# Substitutions in a nanobody against a DUF4926 protein

The target was a DUF4926 domain-containing protein from Cyanophyceae.

Target sequence: MNETIKLLDVVALTEDLPEVNLYRGQVGTIVEILAGGKAFEVEFCDPSGRTYESLGLQPEQFIVLYFAPVSRAYSSFQVNEPR

Starting nanobody, numbered sequentially along the chain: DVQLVESGGGLVQAGGSLRVSCAASGRTSSINLMGWFRQAPGKEREFVAAIILYDDSTYYADSVKGRFTISRDSAKNTVYLQMNSLKPEDTAVYYCAASTFVVRPKVGLPQTYQYWGQGTQVTVSS

Here is the predicted structure of the unmutated complex.
């Protein structure tokens, strides 16, 4: 049911935040878990690795990204069941 | 969306105290930052105080430190500004502002706030 958002998760914004020149789809990294998981500090870096913005966001403002192949666990599900 | 309504402004003598309130309504669960700004005639809107709602961190402009206290009611979407030892220089329209995100070093910048109230007049007579 629930994904656990954790330190160093890579995330993308799901909404525009023009006040701080950030837009949907921009990618950042979770660098701090705040208020027991109610909010998260997300760091945005430029291509040279320099932080250009860091801000506290709610989980509803981003989505966790997975860029490595996701292995389906056949031992946990029958091979003939759709996922 | 989010609506902010200030109240509690008025006329007070120098040295006196006044408390202004800001009530948030609408999609208030999305708000993580609330602040107070003020604007005197002919001047730019200036930062007064802010509170981060998820950890209750507070921030103050140097001109009001020790005299003003920002607080909130955790059971309500209401933020307060207690203003003590008021001076004629504190005369201004006081605006409540809110945002869904928090950039800690920029909490004093009005352009980083997404929602604004209509303002409440505070007048301090000499």
């Amino acid at each position: 049911m629930n994904e656990t958002i954790k330190l160093l998760d890579v995330v993308a914004l799901t909404e525009d935040l023009p006040e701080v020149n950030l837009y949907r789809g921009q990618v950042g990294t979770i660098v701090e878990i705040l208020a027991g998981g109610k909010a998260f500090e997300v760091e945005f870096c430029d291509p040279s690795g320099r932080t250009y913005e860091s801000l506290g966001l709610q989980p509803e403002q981003f989505i966790v990204l997975y860029f490595a192949p996701v292995s389906r666990a056949y031992s946990s599900f029958q091979v003939n069941e759709p996922r | 969306d989010v609506q902010l309504v200030e109240s509690g402004g008025g006329l007070v003598q120098a040295g006196g105290s006044l408390r202004v309130s800001c009530a948030a309504s609408g999609r208030t669960s999305s708000i993580n930052l609330m602040g107070w700004f003020r604007q005197a005639p002919g001047k730019e809107r200036e930062f007064v105080a802010a509170i981060i709602l998820y950890d209750d961190s507070t921030y103050y402009a140097d001109s009001v430190k020790g005299r003003f206290t920002i607080s909130r009611d955790s059971a309500k979407n209401t933020v307060y500004l207690q203003m003590n030892s008021l001076k004629p220089e504190d005369t201004a329209v006081y605006y409540c502002a809110a945002s869904t995100f928090v950039v800690r070093p920029k909490v004093g910048l009005p352009q980083t706030y997404q929602y604004w109230g209509q303002g409440t007049q505070v007048t301090v007579s000499s």

Every structure and binding outcome described here was predicted by computation rather than measured.

## The middle of CDR3

The first mutant changed the binder's phenylalanine 101 to tryptophan, which appeared to leave predicted affinity far lower. Phe101, in CDR3, had rested against target residues Leu17, Glu19, Val20 and Leu55, a largely hydrophobic patch. With tryptophan, the binder could not be placed reliably, perhaps because the larger ring did not fit. The starting design remained the template, the best design so far.

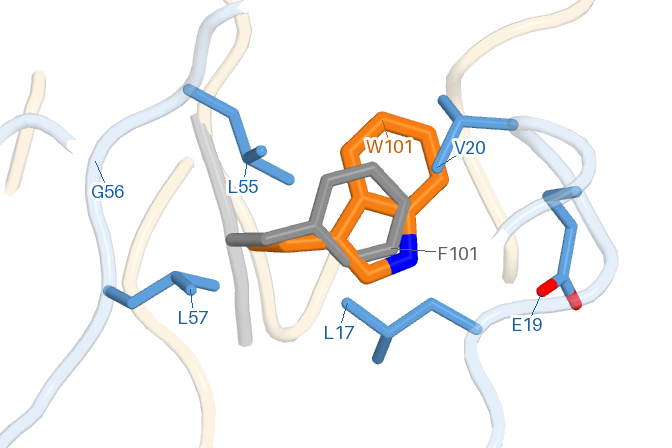
Phenylalanine 101 (gray) to tryptophan (orange), with target residues including Leu17, Val20 and Leu55 in blue. Here and below, any dashes link polar atoms that lie close in one sampled model; the text goes by what most predictions agree on, which may be fewer bonds.

With the binder's valine 103 changed to serine, predicted binding went up. Valine had packed against the target's Glu53 and Leu55, whereas serine only grazed these residues and Ser54. A small polar group may have been easier to accommodate beside the glutamate, although the contacts alone did not explain the gain. This mutant became the template.

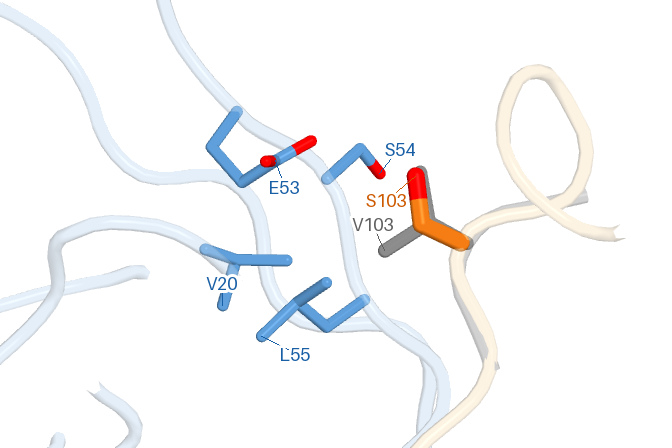
Valine 103 to serine, beside target Glu53, Ser54 and Leu55.

When phenylalanine 101 to histidine was assessed, the binder was predicted to fall far short of the template. The phenyl ring had lain against target Leu17, Glu19 and Val20, and its replacement gave no dependable binding geometry. Histidine is aromatic but smaller and more polar, which probably suited this patch poorly. Phe101 was kept.

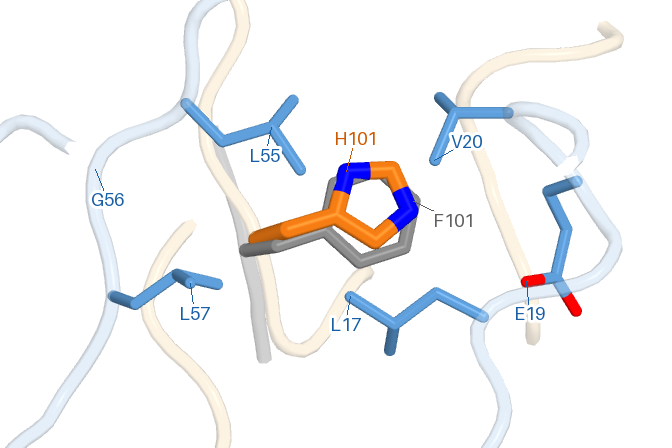
Phenylalanine 101 to histidine, with target Leu17, Glu19, Val20 and Leu55.

Under serine 29 to threonine, phenylalanine 101 to isoleucine and lysine 106 to arginine together, the binder's computed affinity moved sharply downward. In the template, the Ser29 backbone hydrogen-bonded to target Gln58, Phe101 covered the hydrophobic patch, and Lys106 formed a salt bridge with target Glu53. The mutant's position was too uncertain to trace these contacts, and it was discarded. Losing Phe101 was a plausible cause, but the other substitutions could have contributed.

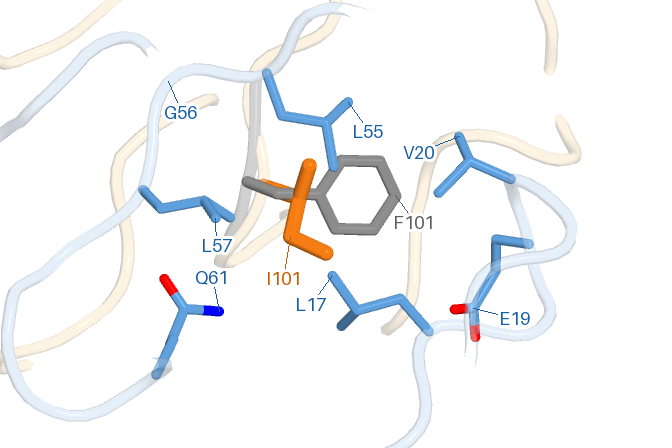
Phenylalanine 101 to isoleucine, superimposed on the template's pose, with target Leu17, Val20 and Leu55.

## CDR2 and the flanks of CDR3

With tyrosine 54 to leucine, threonine 112 to histidine and glutamine 114 to lysine in the binder, predicted affinity for the target went down steeply. Tyr54, in CDR2, had spanned target Leu34, Ala35 and Ala39, but leucine reached only Ala39. In CDR3, position 112 still brushed target Glu19 and position 114 still packed against it. Reduced packing at position 54 was the most visible difference, though its effect was not isolated. The template was unchanged.

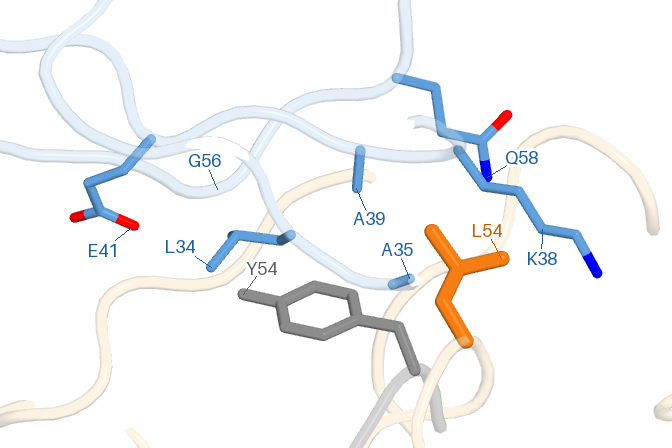
Tyrosine 54 to leucine, with target Leu34, Ala35 and Ala39.

The modeled complex suggested that leucine 53 to glycine, serine 99 to alanine and threonine 112 to isoleucine together tightened binding. Binder positions 53 and 99 made no consistent contact with the target before or after. Thr112 had lightly touched target Glu19, and isoleucine added a glancing contact with Val20. Such small differences did not explain the improvement or single out a substitution. All three were carried forward.

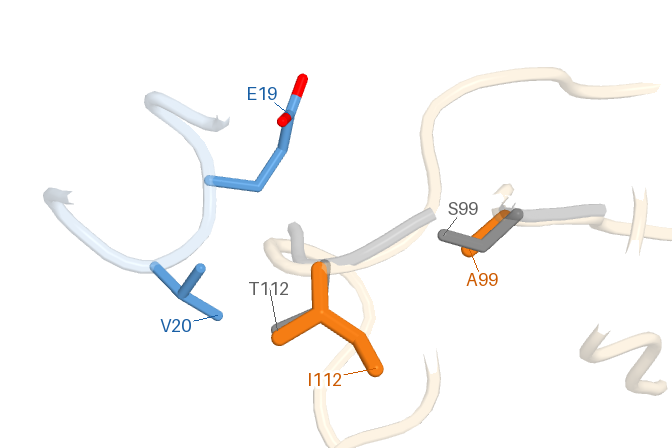
Threonine 112 to isoleucine and serine 99 to alanine, with target Glu19 and Val20.

Changing the binder's tyrosine 54 to arginine seemed to leave predicted affinity much lower. Tyrosine had packed against target Leu34 and Ala39, whereas the arginine mutant yielded no trustworthy complex. As with leucine, the result was consistent with a preference for a broad ring on this nonpolar surface. Tyr54 stayed.

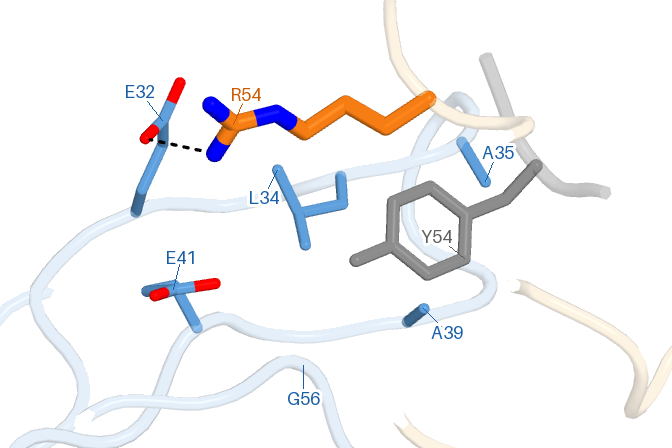
Tyrosine 54 to arginine, with target Glu32, Leu34, Ala39 and Glu41.

With the binder's glutamine 111 changed to asparagine, predicted binding stayed about the same. Both amides only skimmed target Glu19, so shortening this CDR3 side chain probably had little to disturb. The template kept Gln111.

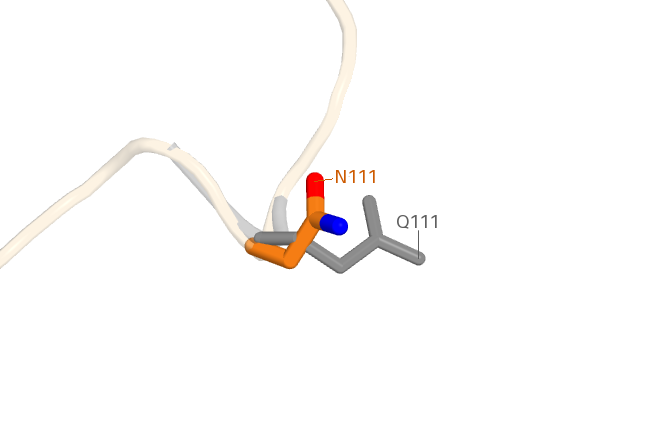
Glutamine 111 to asparagine, with no target residue near enough to be drawn.

## CDR1 and the CDR3 contacts

When asparagine 32 to leucine was assessed, the binder was predicted to outperform the template. Asn32, in CDR1, had packed against target Gln58. Leucine preserved that contact and also reached target Leu57, while the backbone of binder Ser30 regained a hydrogen bond to Gln58 seen in the starting design. Contact between the two leucines may have buried more nonpolar surface and settled the loop. Leu32 joined the template.

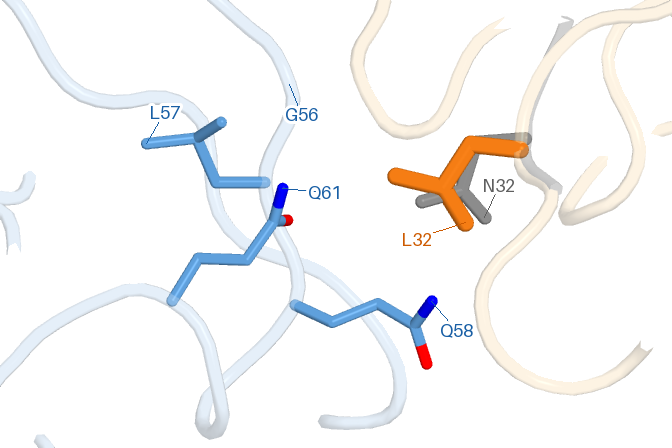
Asparagine 32 to leucine, beside target Leu57 and Gln58.

Under phenylalanine 101 to arginine, the binder's computed affinity moved far downward. The ring's packing against target Leu17, Glu19, Val20 and Leu55 gave way to a complex that could not be modeled with confidence. Despite the nearby glutamate, a flexible, positively charged side chain appeared ill suited to the patch, and it was not adopted.

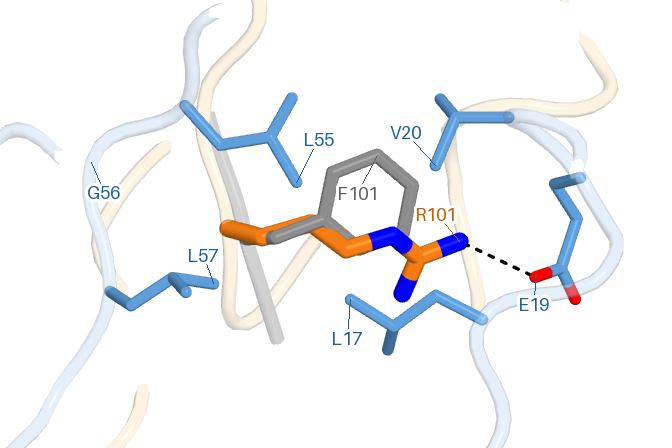
Phenylalanine 101 to arginine, with target Leu17, Glu19, Val20 and Leu55.

With the binder's isoleucine 112 changed to lysine, predicted affinity for the target went down. Isoleucine had only grazed target Glu19 and Val20. Lysine packed more fully against Val20, but the salt bridge between binder Lys106 and target Glu53 disappeared. That loss may have outweighed the closer local contact. Ile112 was retained.

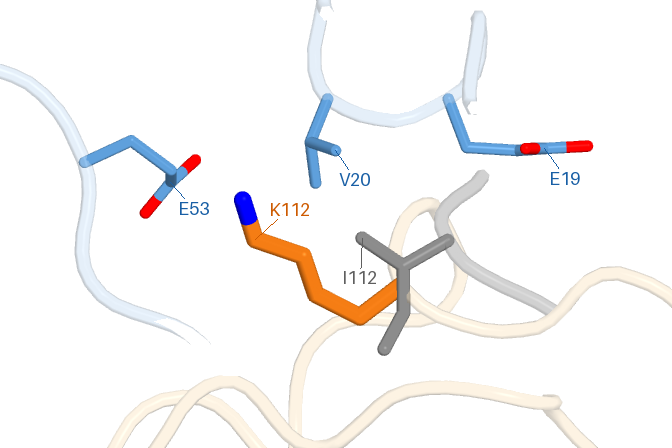
Isoleucine 112 to lysine, with target Glu19, Val20 and Glu53.

Modeling suggested that phenylalanine 101 to histidine, now made on the newer template, loosened binding. The drop was clear, though less severe than before, and this time the binder could be placed. His101 held on to target Leu17 and Val20 but lost the packing against Glu19 and Leu55, suggesting that the smaller, more polar ring covered too little of the patch. The template kept phenylalanine.

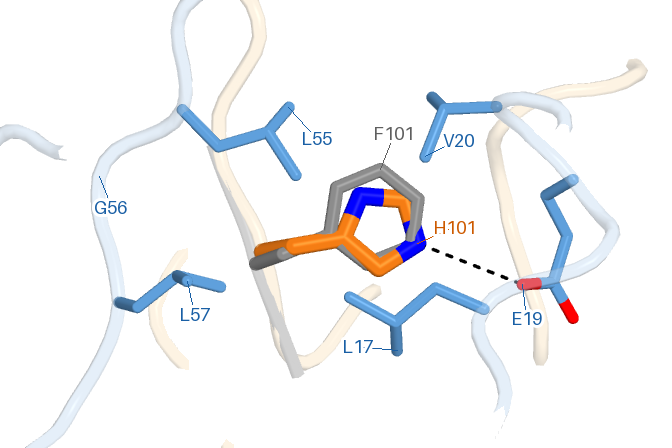
Phenylalanine 101 to histidine on the newer template, with target Leu17, Glu19, Val20 and Leu55.

Serine 30 to glycine, in the binder's CDR1, appeared to leave predicted affinity about where it was. The backbone hydrogen bond to target Gln58 dwindled to a light touch, which implied that this bond contributed little. Ser30 remained in the template.

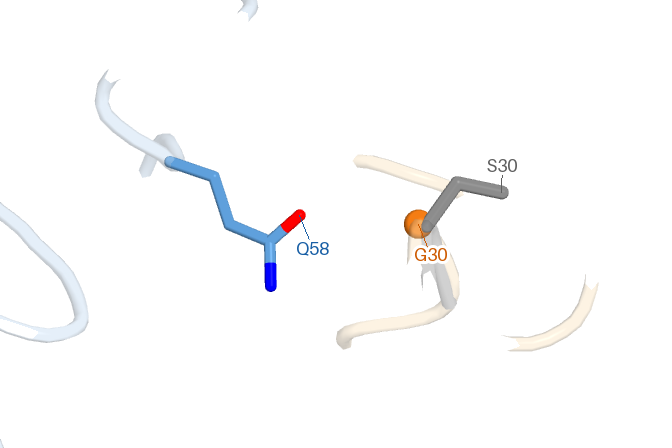
Serine 30 to glycine, beside target Gln58.

## CDR3 near target Leu17 and Gln61

With the binder's phenylalanine 101 changed to glutamate, predicted binding fell sharply. Glutamate still lay against target Leu17 and Leu55, but it lost the packing against Val20 and Glu19 and brought its negative charge close to that of Glu19. Repulsion probably added to the cost of placing a charge on a hydrophobic surface. The mutant was set aside.

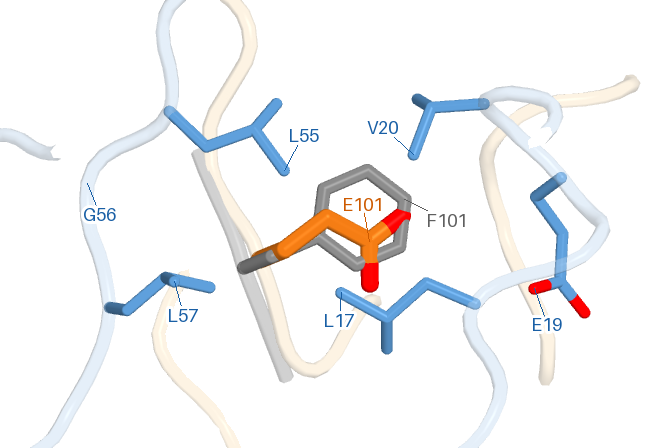
Phenylalanine 101 to glutamate, with target Leu17, Glu19, Val20 and Leu55.

When threonine 100 to proline was assessed, the binder was predicted to underperform the template. Thr100 had hydrogen-bonded to target Gln61 through both backbone and side chain. Proline, which lacks a hydroxyl, kept only the backbone bond, and binder Gln114 also lost its hydrogen bond to target Glu19. These losses, possibly together with proline's constraint on the loop, could account for the decline. Thr100 was kept.

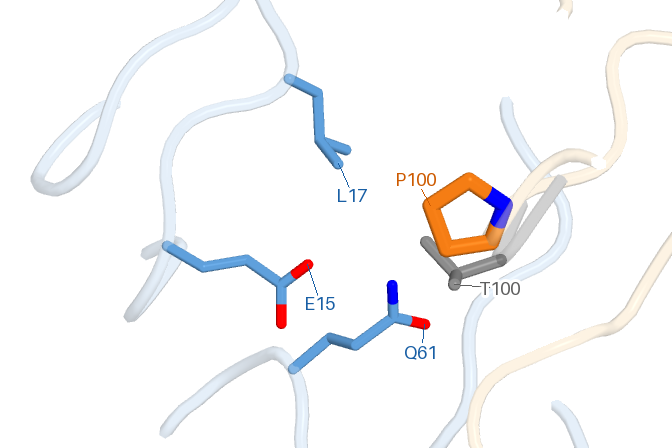
Threonine 100 to proline, with target Glu15, Leu17 and Gln61.

Under serine 29 to proline, threonine 100 to isoleucine and phenylalanine 101 to leucine, the binder's computed affinity dropped steeply. The original residues had supplied, respectively, a backbone hydrogen bond to target Gln58, hydrogen bonds to target Gln61 and the ring on the hydrophobic patch. No reliable arrangement emerged for the mutant, and it was not carried forward. Earlier results made positions 100 and 101 likely contributors, but the effects could not be separated.

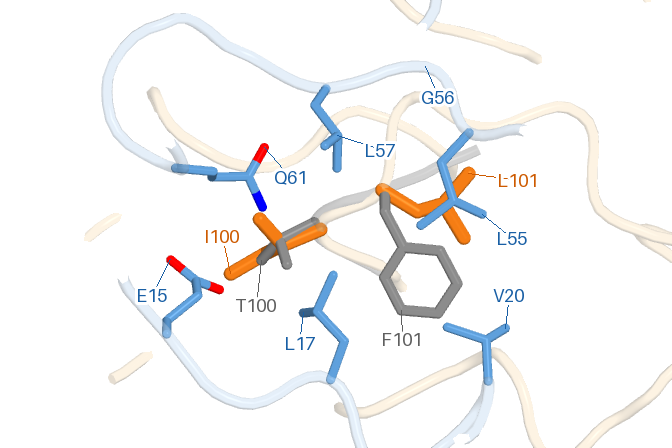
Phenylalanine 101 to leucine and threonine 100 to isoleucine, superimposed on the template's pose, with target Leu17, Val20, Leu55 and Gln61.

## The interface as a whole

The best design combined asparagine 32 to leucine, leucine 53 to glycine, serine 99 to alanine, valine 103 to serine and threonine 112 to isoleucine. It was predicted to bind far better than the starting nanobody, and its interface was modeled with confidence.

Final sequence: DVQLVESGGGLVQAGGSLRVSCAASGRTSSILLMGWFRQAPGKEREFVAAIIGYDDSTYYADSVKGRFTISRDSAKNTVYLQMNSLKPEDTAVYYCAAATFVSRPKVGLPQIYQYWGQGTQVTVSS

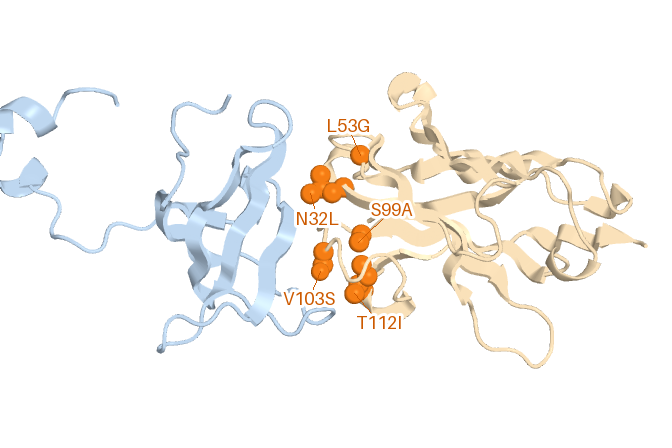
The final complex, with the target in pale blue, the binder in pale orange and the substituted side chains as orange spheres.

Above all, the predictions favored a binder with phenylalanine at position 101, set against target Leu17, Glu19, Val20 and Leu55. They also favored tyrosine at 54 on target Leu34 and Ala39, a hydrogen-bonding threonine at 100 facing target Gln61, and a hydrophobic leucine at 32 against target Leu57 and Gln58. Supporting these were backbone hydrogen bonds from binder Val102 to target Gly56 and from CDR1 to target Gln58, a salt bridge from Lys106 to target Glu53, and a hydrogen bond from Gln114 to target Glu19.

Elsewhere in the binder, the models preferred serine to valine at 103 and favored Gly53, Ala99 and Ile112 as a set, while tolerating glycine at 30 and asparagine at 111. They argued against bulkier, more polar or charged replacements at 101, arginine at 54, proline at 100 and lysine at 112. Although the site contained several glutamates, no mutant that added positive charge improved predicted binding.